Scientist: The target is a DUF6262 family protein from Streptomyces, possibly a single domain of it: MTSSSQRTAQALRARSQRTEAGLVRIKSVVDQLAKSGAPITVAAVARQADVSRTFLYEHAEARNLVAEAILRARGLRARTDQPSTTRWRRPGVNAHSTPRRP

The starting minibinder is: NNNNKKTTKIILILILLRFIREMFRTLRRAASSGGGSEETRRELATAAVFIANIARDLEEEEA

The two are predicted to dock like this:
């Protein structure tokens, strides 16, 4: 008698799995484009990763993957010796305060 | 057909407006916080990248 709740959870998992698969494909495509020196555009990534342009524009993680790849390619081409702007690393800082995973 | 192209164009324009709103929100936040940070620069650069890509896509839809 919890089938409505179960169907909803199943639908959410399926959607999440498709999203993760799309993100994996996007990561692969942007890496291939960067290595080959080809232009990285939303249209090219959408076509080669088999995801919609709408997904690339509206999904935050997908958007960030593409934007970071485009910006990194510009930076790598323009500046081969780009210095780190991190002035000094603090020895006591760690990620131990990360929330527990579900 | 023409209805499908018109719908696609409208969707791209709505997304473009969303990126422009994001840019204004980022600028407004930076003005309130007393200046631009590296995060602010990255957010603006990201928005500019997608505005340029949407403009390219809109040009193709008009062809």
């Amino acid at each position: 008698m919890t089938s409505s709740s179960q169907r909803t959870a199943q639908a959410l998992r399926a959607r999440s799995q498709r999203t993760e698969a799309g993100l994996v494909r996007i990561k692969s495509v942007v890496d291939q484009l960067a290595k080959s020196g080809a232009p990285i555009t939303v249209a090219a990534v959408a076509r080669q990763a088999d995801v919609s342009r709408t997904f690339l524009y509206e999904h935050a993680e997908a958007r960030n993957l593409v934007a970071e790849a485009i910006l990194r390619a510009r930076g790598l081409r323009a500046r081969t010796d780009q210095p780190s702007t991190t002035r000094w690393r603090r020895p006591g800082v760690n990620a131990h305060s990360t929330p527990r995973r579900p | 057909n023409n209805n499908n192209k018109k719908t696609t164009k409208i969707i791209l324009i709505l997304i473009l407006l969303r990126f422009i709103r994001e840019m204004f929100r980022t600028l407004r936040r930076a003005a309130s916080s007393g200046g631009g940070s590296e995060e602010t620069r990255r957010e603006l650069a990201t928005a500019a990248v997608f505005i340029a890509n949407i403009a390219r896509d809109l040009e193709e839809e008009e062809a």

Colleague: All the structures and binding outcomes we discuss are computed predictions, and none has been measured.

Scientist: The first design changes the binder's E to D at position 22 and F to P at position 50. What happens?

Colleague: The predicted effect is strongly negative, and no reliable complex emerges. Binder E22, in helix 1, has no steady target contact, but F50, in helix 2, lies against target V42, Y57, R63, V66 and A67. Proline removes that broad hydrophobic surface and tends to break helices, making it the likelier culprit.

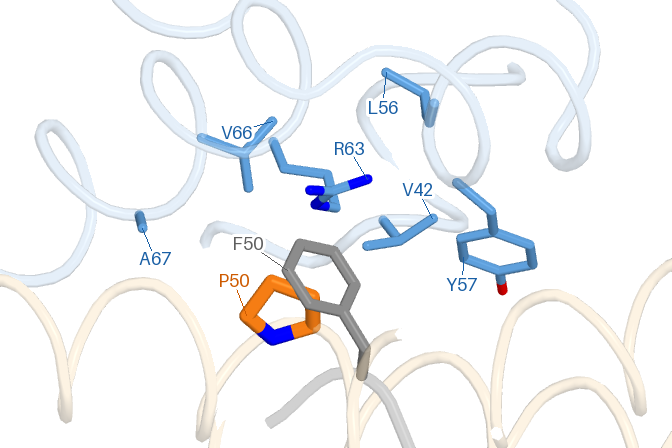
F to P at position 50 beside target V42, Y57, R63 and A67, with the old side chain gray, the new one orange and target residues blue. Here and below, any dashes link polar atoms that lie close in one sampled model; the text follows the consensus of the predictions, so the two can differ.

Scientist: What about A to E at position 45, F to E at position 50 and D to S at position 57?

Colleague: Strongly negative again, with no trustworthy predicted pose. Charges replace binder A45, which touches target L71, and the hydrophobic F50. Serine also removes the charge that pairs binder D57 with target R53. Any of these could hurt, and the starting design remains the incumbent.

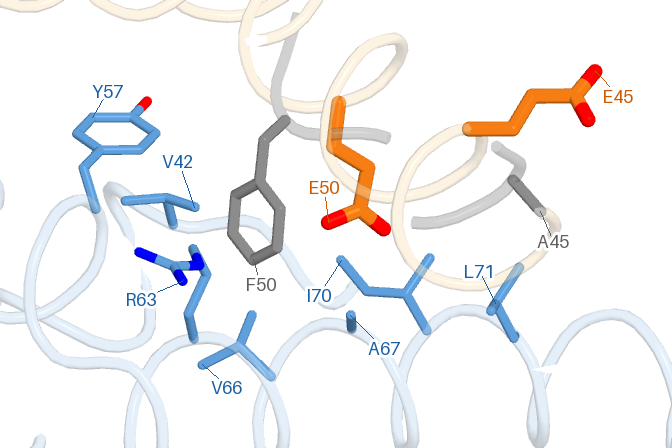
F to E at position 50 and A to E at position 45, overlaid on the earlier pose near target V42, Y57 and L71.

Scientist: And T to I at position 46 with F to L at position 50?

Colleague: The predicted effect is strongly positive, so this becomes the incumbent. Binder T46 rests on target A67, whereas isoleucine grazes target N64, A67, E68 and L71. Leucine keeps only target R63 and A67 from phenylalanine's partners, while binder V49 gains target A67. Perhaps the helix seats better, but neither substitution can be credited alone.

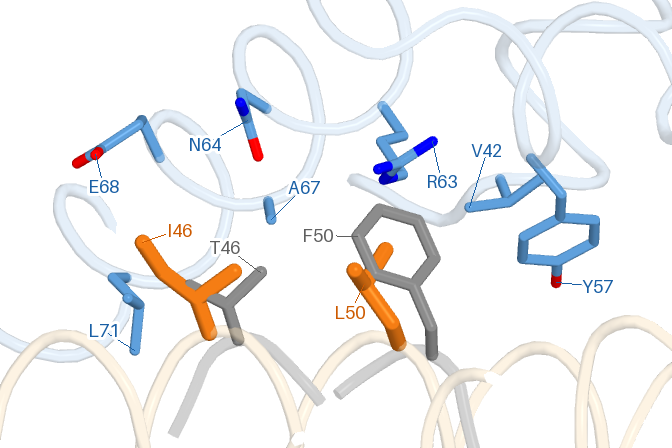
F to L at position 50 and T to I at position 46, with target R63, N64, A67, E68 and L71.

Scientist: From there, how do N to Q at position 53 and D to W at position 57 fare?

Colleague: Their predicted effect is negative. Glutamine keeps the hydrogen bond to the target's V42 backbone but leaves target Y57. Tryptophan lies against target R53 and Y57 without aspartate's salt bridge or hydrogen bond. Binder E60 replaces E61 as a partner for target R53, and helix 1 loses some packing. Added bulk seems a poor trade for those polar contacts.

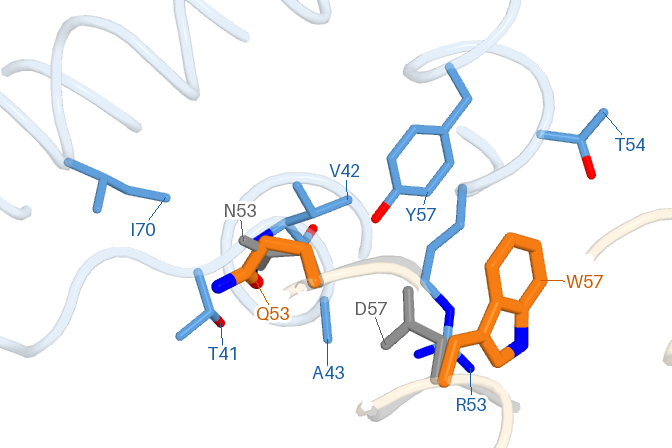
N to Q at position 53 and D to W at position 57, near target T41, V42, R53 and Y57.

Scientist: Suppose we take I to L at position 54 and D to L at position 57.

Colleague: That has a large negative predicted effect, leaving the binder's placement uncertain. In the incumbent, both residues contact target Y57, and binder D57 also pairs with target R53. A leucine side chain offers neither charge nor hydrogen bonding, which may explain the loss.

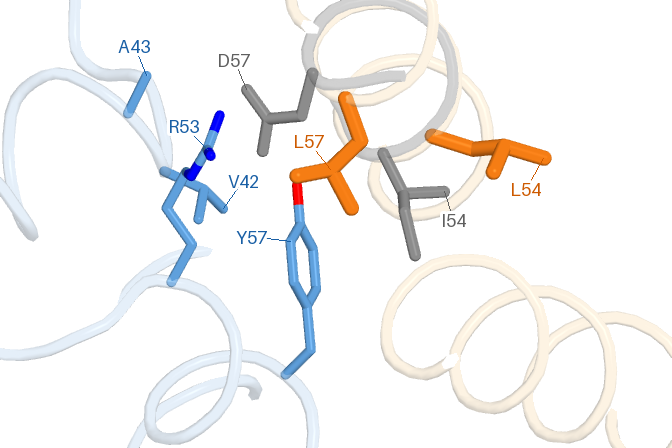
D to L at position 57 and I to L at position 54, superimposed on the earlier pose beside target R53 and Y57.

Scientist: What comes of R to P at position 42 and I to V at position 46?

Colleague: The prediction is negative. Binder R42 loses its salt bridge to target E68, while the smaller valine settles against target A67. The cost could come from the missing charge, the trimmed side chain or proline disturbing helix 2.

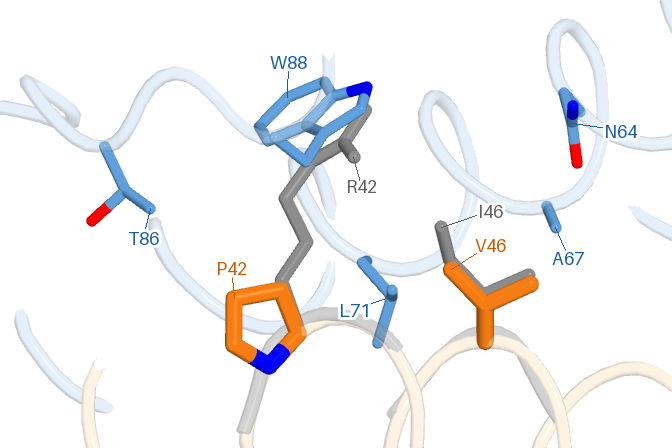
I to V at position 46 and R to P at position 42, with the old binder overlaid on the new pose near target N64, A67 and L71.

Scientist: How about A to S at position 45, D to E at position 57 and E to M at position 61?

Colleague: Together they have a negative predicted effect. Serine still touches target L71, and glutamate retains the bonds to target R53 and Y57. However, methionine gives up binder E61's salt bridge to target R53, and binder N53 loses its backbone hydrogen bond to target Y57. Keeping the charge at position 57 apparently isn't enough to preserve this network.

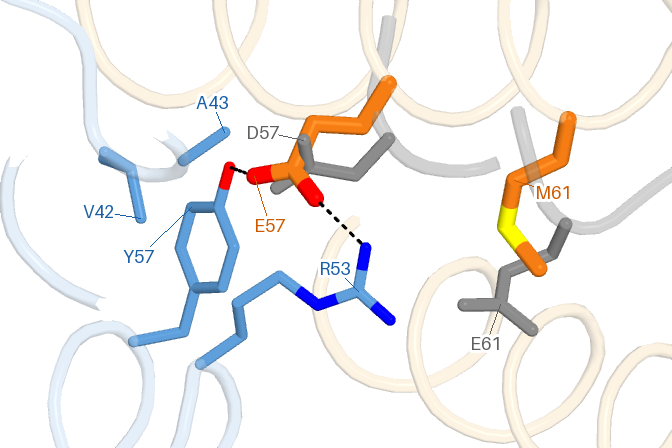
D to E at position 57 and E to M at position 61, beside target R53 and Y57.

Scientist: And L to M at position 50 with D to F at position 57?

Colleague: This design comes out strongly negative in the predictions. Methionine adds target V42 and Y57 to leucine's contacts, but phenylalanine merely leans on target R53. Both salt bridges to that arginine disappear, as do the hydrogen bonds from binder positions 53 and 57 to target Y57. Those losses probably outweigh the extra packing.

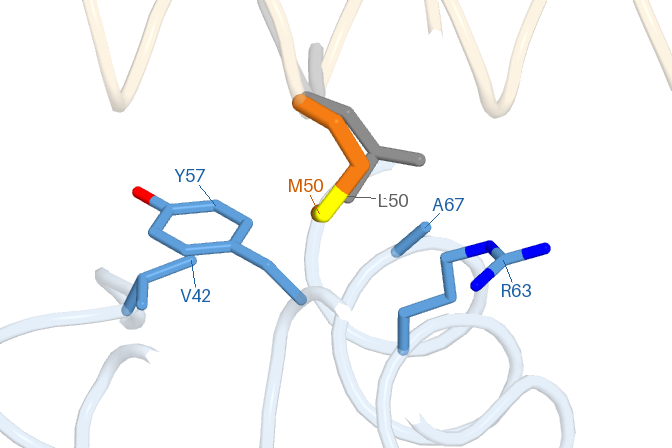
L to M at position 50 among target V42, Y57, R63 and A67.

Scientist: What do I to T at position 11, R to S at position 42 and A to G at position 52 do?

Colleague: The predicted effect is about neutral, and the incumbent stays. Binder position 11 only skims the target either way, and position 52 has no steady contact. Serine drops the salt bridge to target E68, suggesting that it is dispensable and that the earlier design with P42 suffers more from its proline or valine.

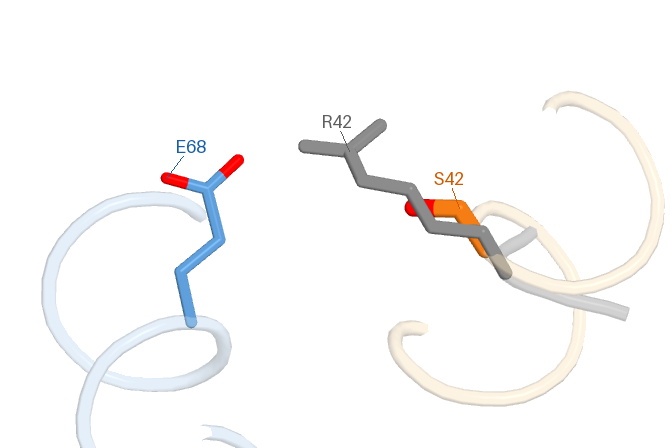
R to S at position 42 beside target E68.

Scientist: Next is L to G at position 50 with D to E at position 57.

Colleague: The effect is predicted to be strongly negative, with no dependable binding arrangement. Glycine removes the side chain that meets target R63 and A67 and may loosen the helix. Glutamate still reaches target R53 and Y57 in an earlier design, so I suspect glycine more.

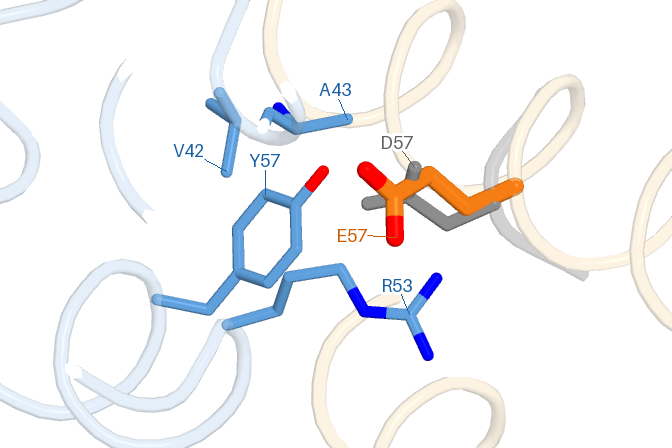
D to E at position 57, placed on the earlier pose near target R53 and Y57.

Scientist: What about E to R at position 22, L to M at position 50 and I to A at position 54?

Colleague: Here the predicted effect is positive, and all three enter the new incumbent. Flexible methionine spans target V42, Y57, R63 and A67, this time with binder D57 intact. Alanine preserves the packing and backbone hydrogen bond with target Y57, perhaps with less crowding. The gain comes although binder R22 approaches the like-charged target R63 and helix 1 sheds some packing; the individual contributions remain unresolved.

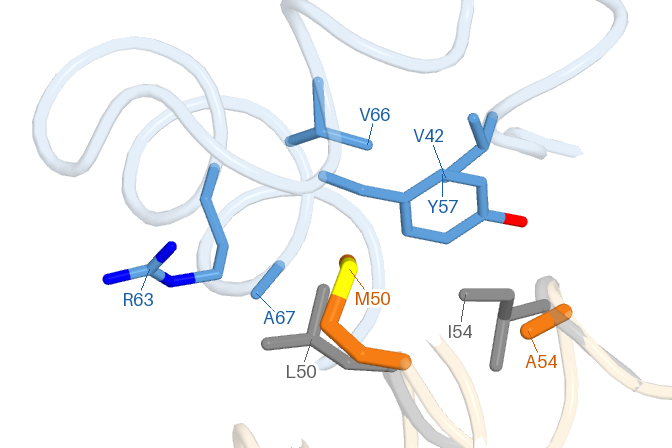
L to M at position 50 and I to A at position 54, with target V42, Y57, R63 and A67.

Scientist: On that incumbent, what follows from I to S at position 46 and D to V at position 57?

Colleague: A large negative predicted effect, and no convincing complex. Binder I46 now rests on target A67, a nonpolar spot that serine probably suits less well. Valine cannot reproduce aspartate's bonds to target R53 and Y57, so two parts of the interface may weaken together.

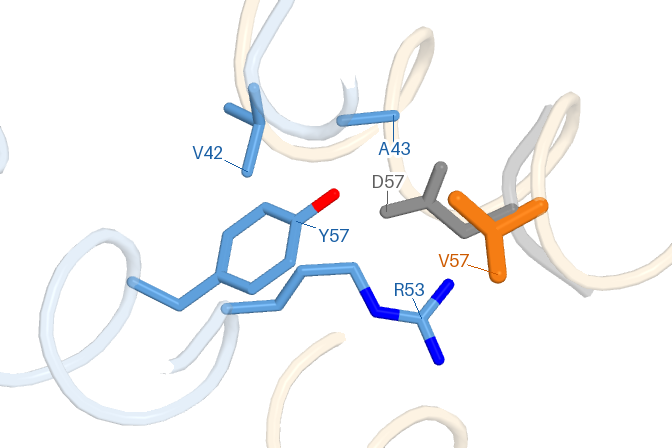
D to V at position 57, overlaid on the earlier pose beside target R53 and Y57.

Scientist: Consider L to I at position 12, R to N at position 56 and E to Q at position 61.

Colleague: The predicted effect is strongly negative. Binder position 12 loses faint contacts with target R53 and Y57, and position 56 stops brushing target T41. The clearest change is at position 61, where neutral glutamine cannot keep the salt bridge to target R53. That suggests the charge matters, without isolating it.

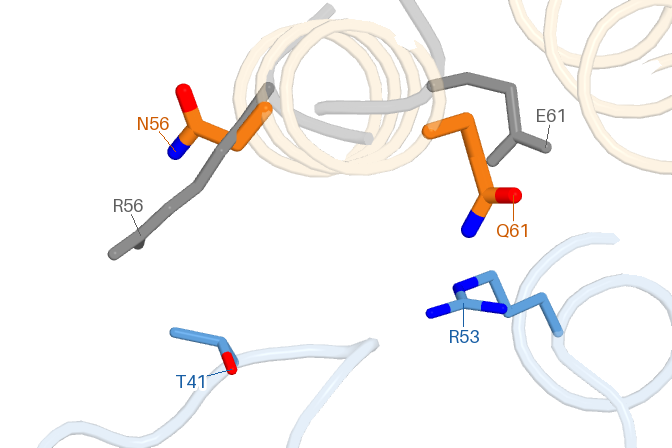
E to Q at position 61 and R to N at position 56, near target T41 and R53.

Scientist: And M to F at position 50 with D to N at position 57?

Colleague: Predictions put this far on the negative side, without a reliable pose. Asparagine resembles aspartate in shape but lacks the charge for target R53. Phenylalanine fits the patch around target V42 and A67 in the starting design, though its rigid ring may suit these surroundings less than methionine does.

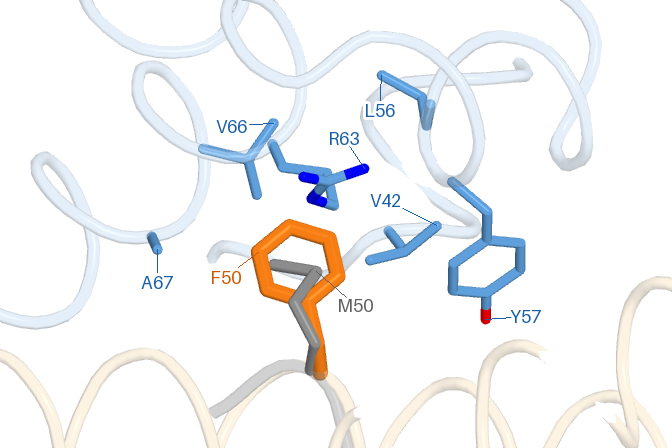
M to F at position 50 among target V42, Y57, R63, V66 and A67.

Scientist: How do F to M at position 19 and N to W at position 53 compare?

Colleague: They are strongly negative in predicted effect. Binder position 19 keeps target Y57 but loses target R63. Tryptophan covers target T41, V42 and Y57, yet forfeits asparagine's hydrogen bond to the V42 backbone. New packing by binder I15 and I46 apparently fails to compensate.

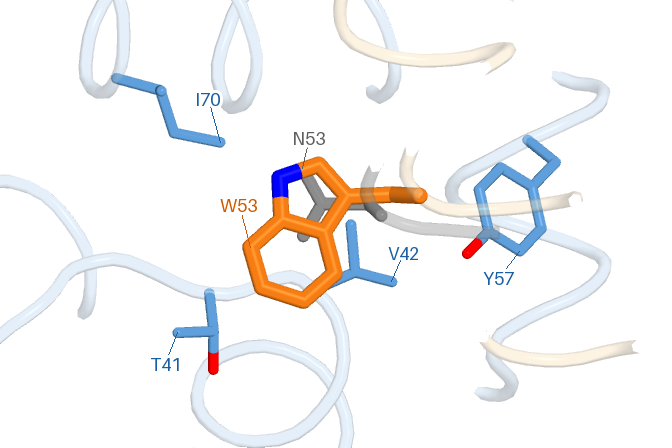
N to W at position 53 beside target T41, V42, Y57 and I70.

Scientist: What of T to L at position 8, N to D at position 53 and R to M at position 56?

Colleague: Their predicted effect is also strongly negative. Binder position 8 still grazes target R53, while position 56 leaves target T41. Aspartate hydrogen bonds to target V42 and Y57 but no longer packs against the tyrosine. Binder M50 loses target V42, and binder A54 loses its backbone hydrogen bond to target Y57. A charge at position 53 may unsettle this closely fitted region.

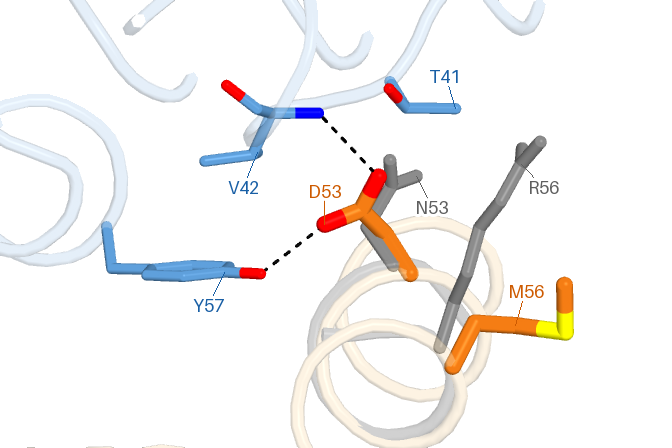
N to D at position 53 and R to M at position 56, with the old binder superimposed on the new pose near target T41, V42 and Y57.

Scientist: Suppose the substitutions are I to W at position 46 and A to I at position 54.

Colleague: The predicted effect is negative, by a wide margin. Tryptophan extends beyond target A67 to N64, E68 and L71, isoleucine keeps the contacts with target Y57, and helix 1 regains packing. The contacts don't explain this result, though excess bulk is a possibility.

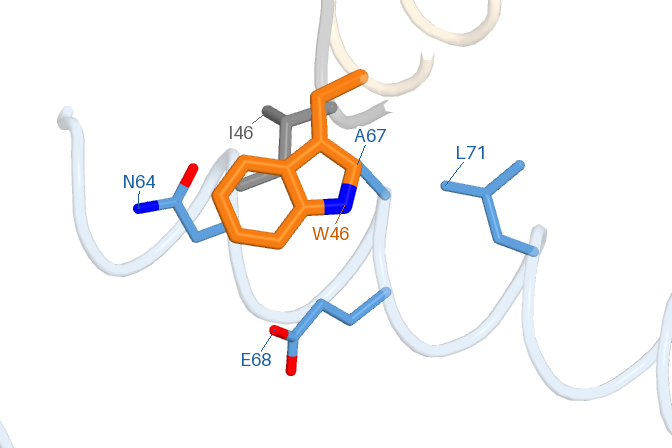
I to W at position 46 with target N64, A67, E68 and L71.

Scientist: What happens with T to R at position 8 and R to K at position 18?

Colleague: This pair has a positive predicted effect and becomes the incumbent. In helix 1, lysine maintains the salt bridge to target E58 but sits near target R63. Arginine puts a positive charge near target R53, which threonine only brushes. Like charges normally repel, so the contacts offer no clear reason for the gain.

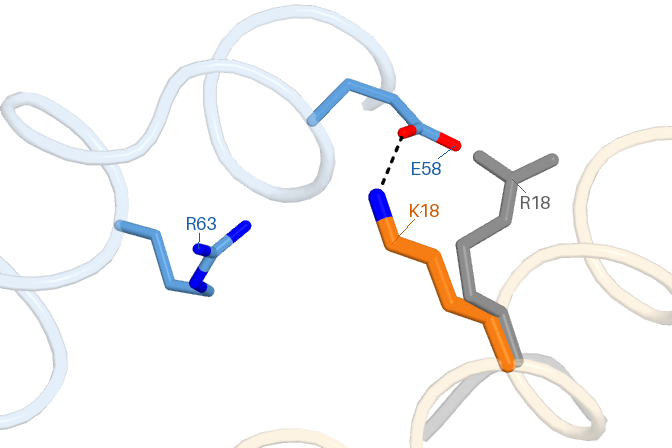
R to K at position 18 beside target E58 and R63.

Scientist: Which design is best overall?

Colleague: That incumbent, which carries R8, K18, R22, I46, M50 and A54 and is predicted to be far better than the start: NNNNKKTRKIILILILLKFIRRMFRTLRRAASSGGGSEETRRELAIAAVMIANAARDLEEEEA

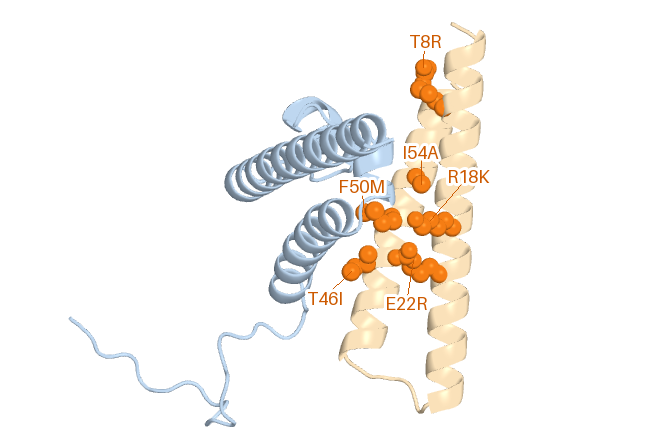
The whole final complex, with the target pale blue, the binder pale orange and side chains that differ from the start as orange spheres.

Scientist: So what does this target want from a binder?

Colleague: The predictions favor a helix 2 with small to medium hydrophobic side chains: binder A45, I46 and V49 along target A67, I70 and L71, and M50 reaching target V42, Y57, R63 and A67. Binder I15, F19 and a small A54 surround target Y57.

They also favor specific polar partners: a neutral N53 on the binder for the target's V42 backbone, acidic D57 and E61 for target R53, and a basic residue at position 18 for target E58. Binder R42's salt bridge looks optional. Every design that replaces binder D57 fares worse, although always alongside other substitutions. With the same caution, the predictions argue against proline, glycine or a negative charge at position 50, tryptophan at positions 46 and 53, and trading a well-placed polar bond for more bulk.